Q: One phenylalanine on the target meets the starting binder with both its ring and its backbone. The target is a DUF4259 domain-containing protein: MGHWGVKSFENDDASDALEAGFEEVHGAVYDDLMDDRSPLTFDQVQQKLANLETLTAALAALVETVGKPFEEWDEVERLAFAGVVVRHAEVEVPIPDEARIRALDWLEHEDIDWDEATVRRLRRDKEIVLLRKAKPPES

The starting design is a 71-residue minibinder: SQLEAEDARLQAELHRLALQILSLFFKHDVARMTGEQRAHFFSVRGQFARVMKAAGEVQRRMMKEAERRQQ

A model of the two together, with the target as the first chain:
């Protein structure tokens, strides 16, 4: 249990939140596309189905699971939040300013204590650039 | 079509509710909400879930109708 890659969403907590969000919004459609016999990869399924609603449902699942004020979130919980936001931003889902600003703040102040710290920092810096360019949803 | 119009209405409502939920997350922090604030948040969260279910049903019906027309 933990992380398996250097992207902010390549960890158990972010993955669980993303799964919960996609399941809530898309249900059986998501399950069918994620089936091992589907021609689509995991990345392709999420890219196809991600929207403001999956972002909202994933963040809601994470916030409800953590159950603490944001100021009490630890590095793992903060990373998971940033990971959910980064995943949606990289597939061009518009990101509300409040979520974007919080994810940026936590990534910019991340205490990187990883075996792969150099590679993580390079990836983290790209995620920060991505979030700075992300646009808000239309009102 | 009637189904397409209903889907558009439901998608607009989901968009609005999503923005409400995210705004409530960040203005009040769910863990710090008062009793009245929590009731409001869970009401909006519940409405979001219900509209999502309705939208899914409309979309399934649209797919069924499209399949029928191809015959």
């Amino acid at each position: 249990m933990g992380h398996w890659g250097v992207k902010s969403f390549e960890n158990d907590d972010a993955s669980d939140a993303l799964e919960a969000g996609f399941e809530e919004v898309h249900g059986a459609v998501y399950d069918d596309l994620m089936d091992d016999r589907s021609p689509l990869t995991f990345d392709q399924v999420q890219q196809k189905l991600a929207n403001l609603e999956t972002l909202t449902a994933a963040l809601a699942a994470l916030v409800e699971t953590v159950g603490k004020p944001f100021e009490e979130w630890d590095e793992v919980e903060r990373l998971a939040f940033a990971g959910v936001v980064v995943r949606h931003a990289e597939v061009e889902v518009p990101i509300p300013d409040e979520a974007r600003i919080r994810a940026l703040d936590w990534l910019e102040h991340e205490d990187i204590d990883w075996d792969e710290a150099t590679v993580r920092r390079l990836r983290r810096d790209k995620e920060i650039v991505l979030l700075r360019k992300a646009k808000p949803p239309e009102s | 079509s009637q189904l397409e119009a209903e889907d558009a209405r439901l998608q607009a409502e989901l968009h609005r509710l999503a923005l409400q939920i995210l705004s409530l997350f960040f203005k009040h922090d769910v863990a710090r909400m008062t009793g009245e604030q929590r009731a409001h948040f869970f009401s909006v969260r519940g409405q979001f879930a219900r509209v999502m279910k309705a939208a899914g049903e409309v979309q399934r019906r649209m797919m069924k109708e499209a399949e029928r027309r191809q015959q």

How do they fit together?

A: That residue is the target's Phe70, which meets the binder's first helix and the loop after it. The second helix reaches the target's Glu24, Val25 and Glu64. All structures and binding effects here come from computation, not experiment.

Q: Trial 1 combines F25L, F26K and A49E in the binder. What happens?

A: In the first helix, Phe25 touches target Leu59 and Ala60, and Phe26 touches target Phe70, Phe81, Glu98, Ala99 and Arg102. In the second, Ala49 grazes target Glu24. The variant is a poorer predicted binder, with no reliable placement. Lost aromatic packing may contribute, but the edits cannot be separated.

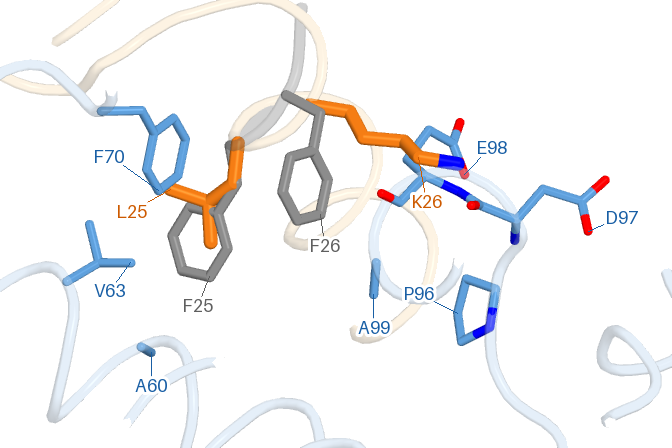
F25L and F26K near target Ala60, Val63 and Phe70, with old side chains gray, new ones orange and target residues blue. Each close-up shows one of several predicted models, with close polar atoms joined by dashes; only those that persist from model to model count as bonds in the text.

Q: Trial 2 is D29K, in the loop. What does the aspartate do?

A: It rests against target Pro69 and Phe70 and hydrogen-bonds to the latter's backbone. Predicted binding is weaker with lysine, and the pose is uncertain. Lysine's side chain cannot accept a hydrogen bond, which may be why.

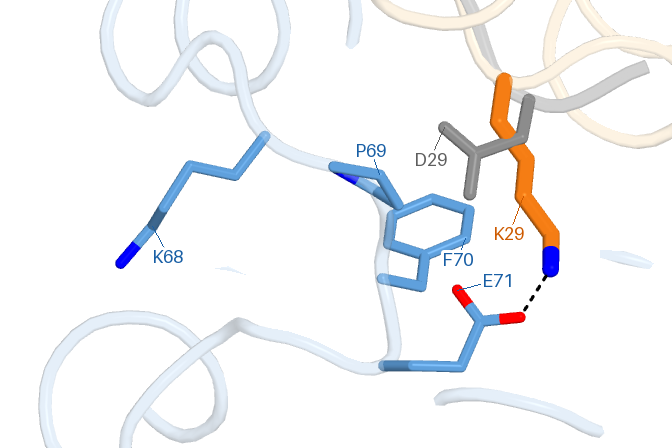
D29K beside target Pro69, Phe70 and Glu71.

Q: Trial 3, F26N, replaces the ring lying against target Phe70 and Phe81. How does it fare?

A: The edit is computed to be unfavorable. No dependable pose emerges, but a small polar amide is presumably a poor substitute among those aromatic rings.

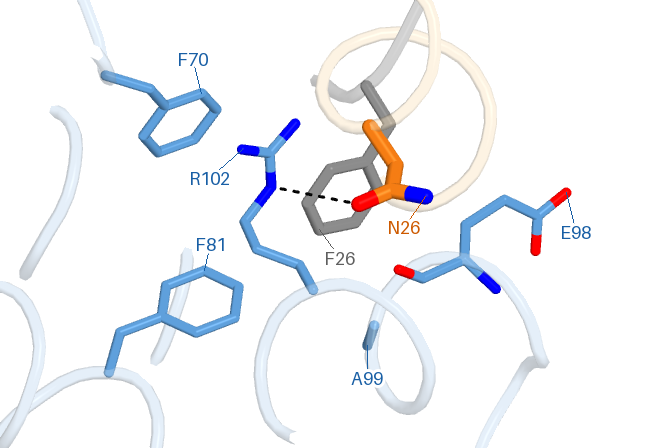
F26N among target Phe70, Phe81 and Ala99.

Q: What about A18T, R32F and M52Y in trial 4?

A: Ala18, in the first helix, touches target Leu52 and Thr56. The loop's Arg32 touches target Pro69 and forms a salt bridge with Glu71, while Met52, in the second helix, meets target Val25. Predicted binding is weaker, so the start remains the incumbent, the best design so far. The new contacts are unclear; added bulk or the lost charge pair could be responsible.

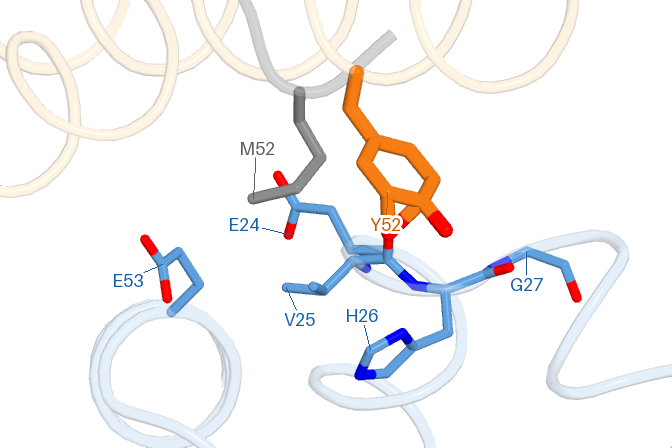
M52Y near target Glu24, Val25 and Glu53.

Q: Trial 5, I21V, trims a first-helix residue touching target Thr56. Does one methyl group matter?

A: Here it does: this is a far better predicted binder and becomes the incumbent. Val21 still touches Thr56, and binder Phe26 loses contact with target Arg102. These contacts do not explain so large a gain.

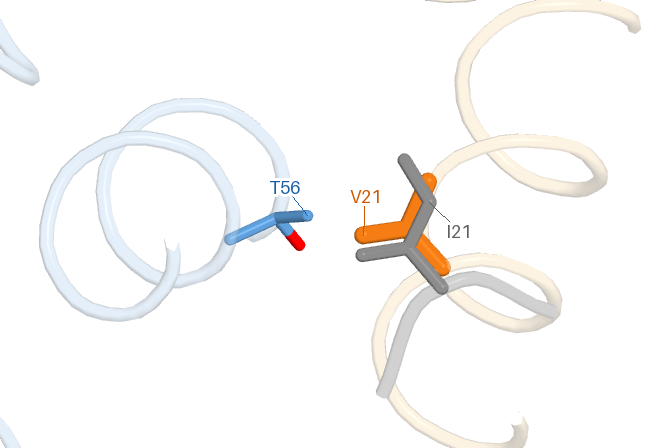
I21V beside target Thr56.

Q: Trial 6 is R45A. Where does that arginine sit?

A: It extends from the second helix, lying against target Ala60 and forming salt bridges with Glu24 and Glu64. Predicted binding is far weaker with alanine, and the binder has no settled position. That acidic pair probably needs a long, positively charged partner.

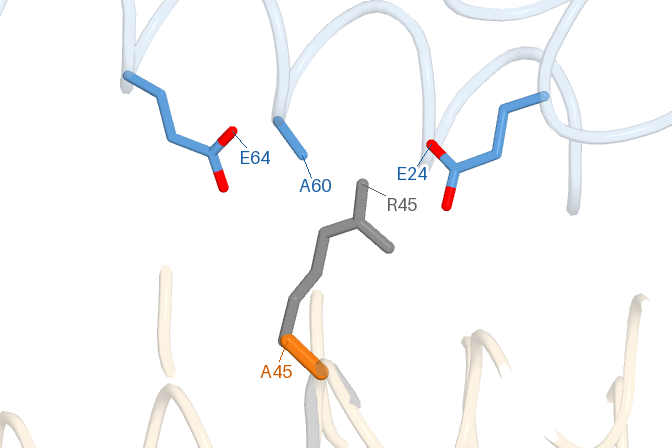
R45A with target Glu24, Ala60 and Glu64.

Q: And trial 7, with H15Y, L19Q and D29E?

A: In the first helix, His15 and Leu19 both touch target Leu52; His15 also bonds to the backbone of target Glu138, and Leu19 meets target Pro137. Asp29 holds the backbone of target Phe70, close to the like-charged Glu71. The combination is computed to be strongly unfavorable. It yields no trustworthy pose, and no single edit can be blamed.

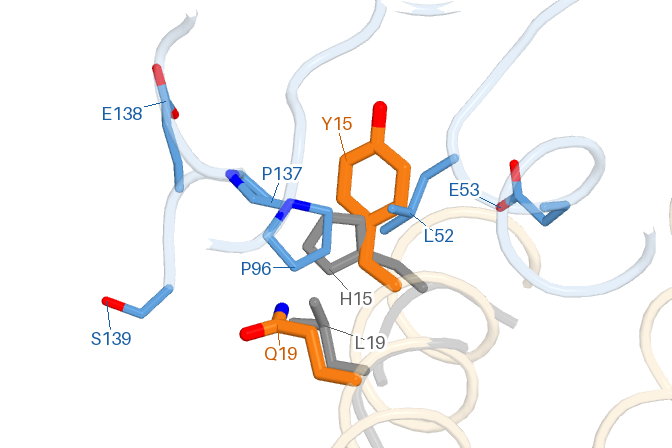
H15Y and L19Q near target Leu52, Pro137 and Glu138.

Q: Trial 8 takes M52Y alone, with Met52 now touching target Glu24 and Val25. What is the result?

A: It is a much poorer predicted binder, with unresolved contacts. A rigid, bulky ring may not fit where flexible methionine does.

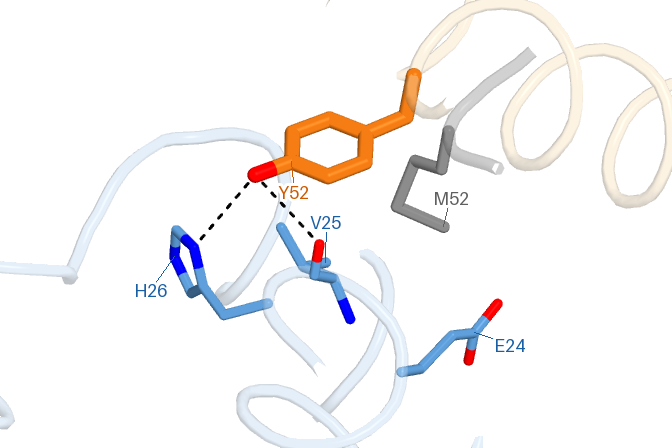
M52Y beside target Glu24, Val25 and His26.

Q: In trial 9, D29S removes the charge near target Glu71, at the residue bonded to Phe70. What follows?

A: Predicted binding is much weaker, and the placement is doubtful. Serine may be too short to keep the backbone bond, outweighing any relief from repulsion.

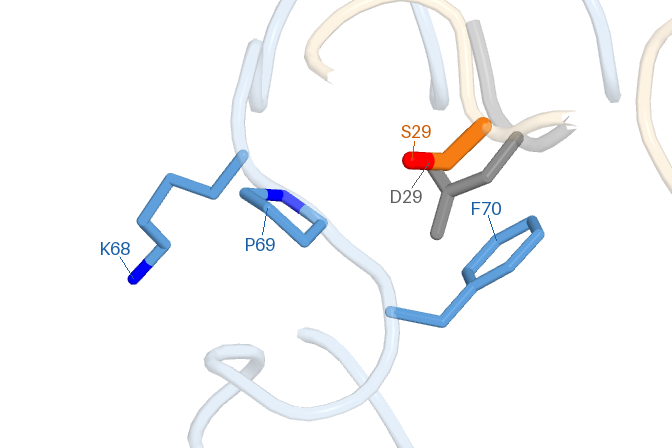
D29S near target Lys68, Pro69 and Phe70.

Q: Trial 10, M52T, returns to the methionine against target Glu24 and Val25. How does threonine do?

A: It is computed to be favorable and joins I21V in the incumbent. Thr52 touches the same two residues, so the contacts offer little explanation, though a compact side chain plausibly fits more easily.

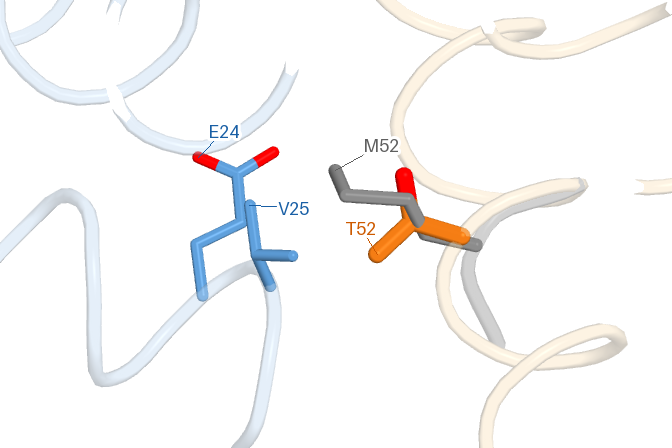
M52T against target Glu24 and Val25.

Q: Trial 11 is D29E alone, lengthening the acid that meets target Pro69 and Phe70. What is predicted?

A: Binding is predicted to be weaker. Glu29 keeps the packing and backbone bond with Phe70 but loses Pro69. Together with lysine and serine, this suggests that both aspartate's chemistry and its length matter.

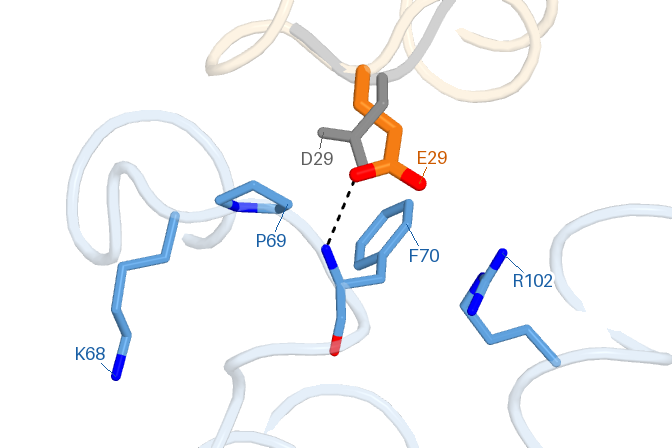
D29E beside target Pro69 and Phe70.

Q: Trial 12, F26Y, adds a hydroxyl to the ring touching target Phe70, Phe81, Glu98 and Ala99. What does that do?

A: It gives a far poorer predicted binder. Tyr26 retains only the Glu98 contact. The hydroxyl probably lacks room or a bonding partner in this largely nonpolar pocket, displacing the ring.

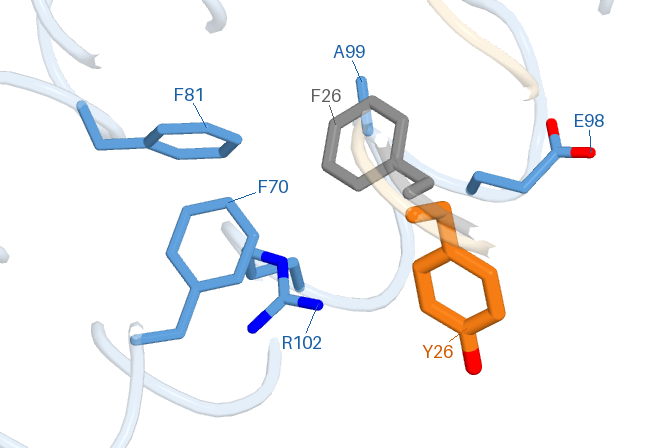
F26Y with target Phe70, Phe81 and Glu98.

Q: How about trial 13, with H15R, D29W and A49Y?

A: Beforehand, His15 and Asp29 bond to the target backbone at Glu138 and Phe70, and Ala49 just brushes target Glu24. The set is computed to be strongly unfavorable, with no clear pose. Losing Asp29 could suffice, given its other replacements, but the other edits may contribute.

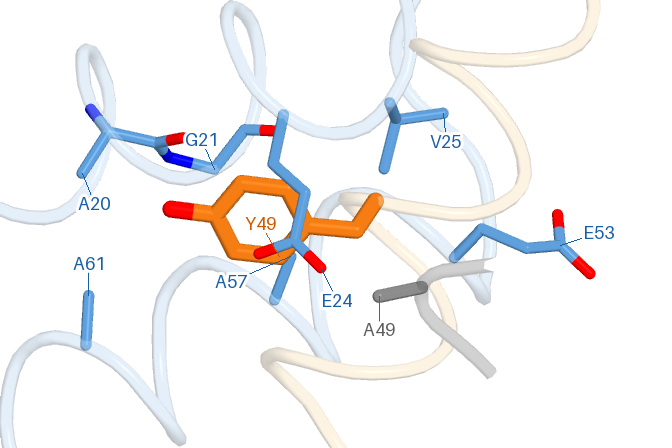
A49Y near target Glu24, Val25 and Ala57.

Q: Trial 14 is L22R, at a first-helix leucine touching target Thr56 and Pro96. What happens there?

A: Predicted binding is far weaker, and the binder cannot be placed with confidence. A long, charged side chain is probably hard to accommodate in the middle of the interface.

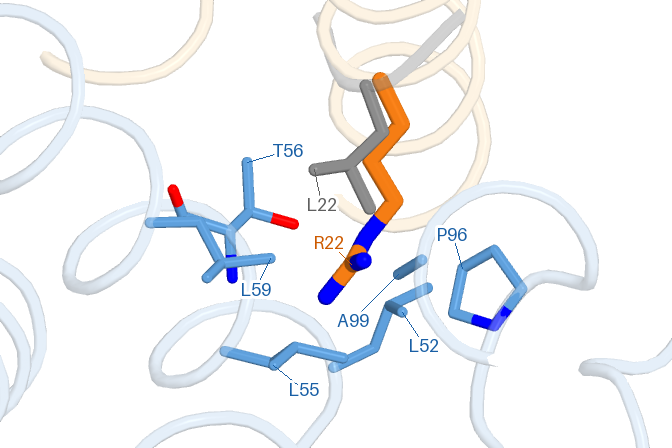
L22R among target Leu52, Thr56 and Pro96.

Q: Trial 15, L14A, shortens a first-helix residue resting on target Glu53. With what effect?

A: This is a better predicted binder and the new incumbent. Ala14 still touches Glu53, and binder Thr52 now does too. Binder Gln59 gains a hydrogen bond to target His26 and a contact with Val29. Removing bulk may let the second helix settle closer.

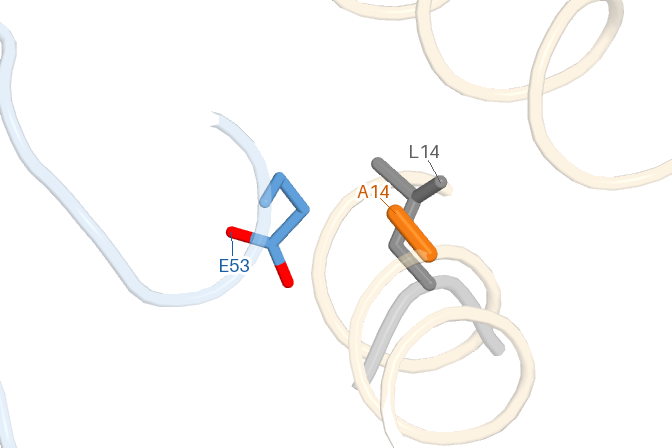
L14A beside target Glu53.

Q: Trial 16 brings V21I, F25M and R60H. What do they replace?

A: Val21 touches target Thr56, and Phe25 now meets target Leu59, Val63 and Phe70. Arg60, in the second helix, lies on target Ala28 and Val29 and forms a salt bridge with Asp32. Predicted binding is stronger, and all three edits enter the incumbent.

Ile21 keeps Thr56, and Met25 covers target Leu59, Ala60 and Val63. His60 keeps arginine's packing partners and hydrogen-bonds to Asp32, while binder Gln59 loses target Val29. Flexible methionine may suit its nonpolar patch, but no edit is isolated, so restoring isoleucine is not shown to help.

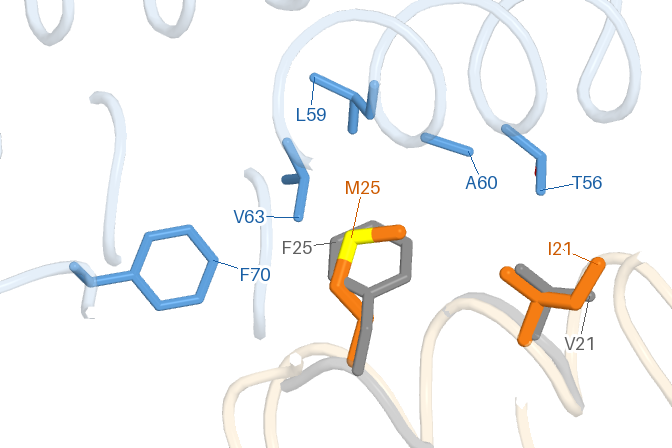
F25M and V21I near target Thr56, Leu59 and Val63.

Q: Trial 17, L22N, revisits the leucine on target Thr56 and Pro96. How does it compare?

A: Predicted binding is about the same, so the incumbent stays. Asn22 hydrogen-bonds to Thr56 and still touches Pro96, and binder His15 regains a bond to the backbone of target Glu138. Polar contacts may offset the loss of leucine's nonpolar surface.

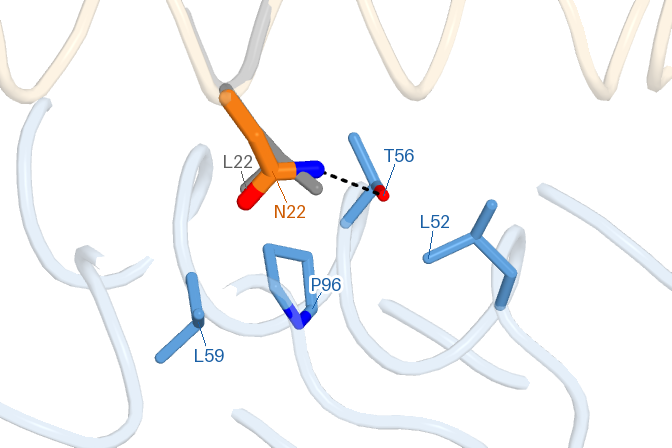
L22N beside target Thr56 and Pro96.

Q: Trial 18 is H15Y alone. The histidine touches target Leu52, and its backbone bonds to Glu53. What changes?

A: The edit is computed to be roughly neutral and is not kept. Tyr15 preserves both contacts and bonds to the backbone of target Glu138. Binder Ala18 gains target Glu53, and binder Leu22 gains target Leu52. Either ring appears to serve, and the extra contacts bring no evident benefit.

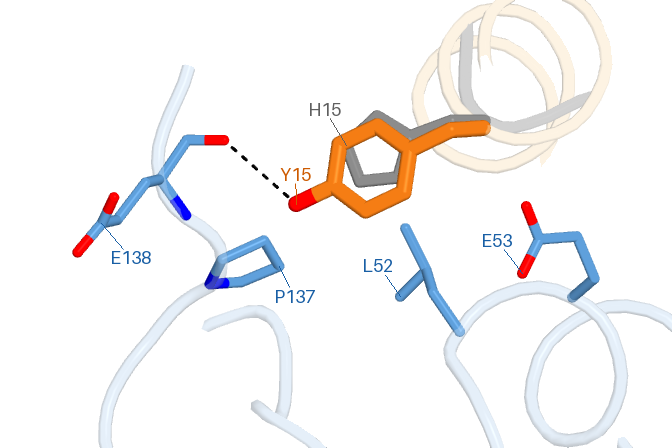
H15Y with target Leu52, Glu53 and Glu138.

Q: Trial 19 is A49N, where alanine scarcely reaches target Glu24. What does asparagine do?

A: Predicted binding is essentially unchanged, and the incumbent stands. Asn49 touches Glu24 and hydrogen-bonds to it, perhaps merely replacing bonds to water.

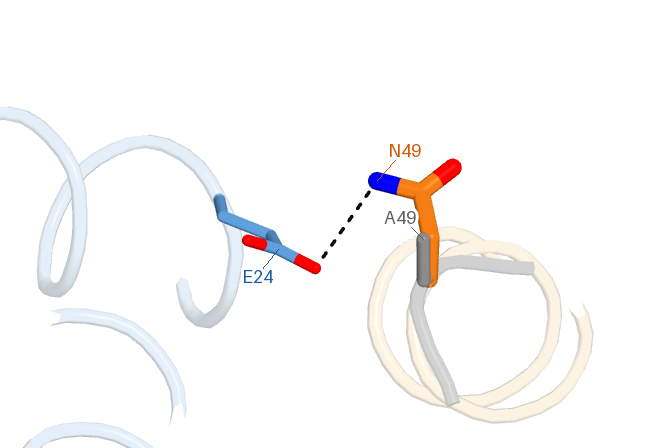
A49N beside target Glu24.

Q: Which design is best overall?

A: The one from trial 16, a far better predicted binder than the start, with a confidently modelled interface. It carries L14A, F25M, M52T and R60H, with position 21 back to isoleucine: SQLEAEDARLQAEAHRLALQILSLMFKHDVARMTGEQRAHFFSVRGQFARVTKAAGEVQHRMMKEAERRQQ

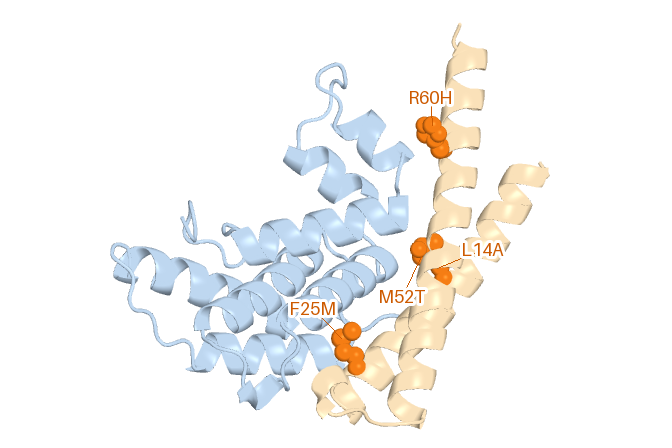
The final complex, with the target pale blue, the binder pale orange and side chains that differ from the start as orange spheres.

Q: What does this target want from a binder?

A: The predictions favor three binder anchors: Phe26 against target Phe70 and Phe81, Asp29 at the backbone of target Phe70, and Arg45 pairing with target Glu24 and Glu64. Around them, they favor compact residues at binder positions 14 and 52. Valine at 21 is strongly favored in the starting background, while Met25 and His60 are supported only together with Ile21. Binder position 22 accepts leucine or asparagine, 15 histidine or tyrosine, and 49 alanine or asparagine. The predictions argue against arginine at 22, tyrosine at 52, and even conservative anchor edits such as F26Y and D29E.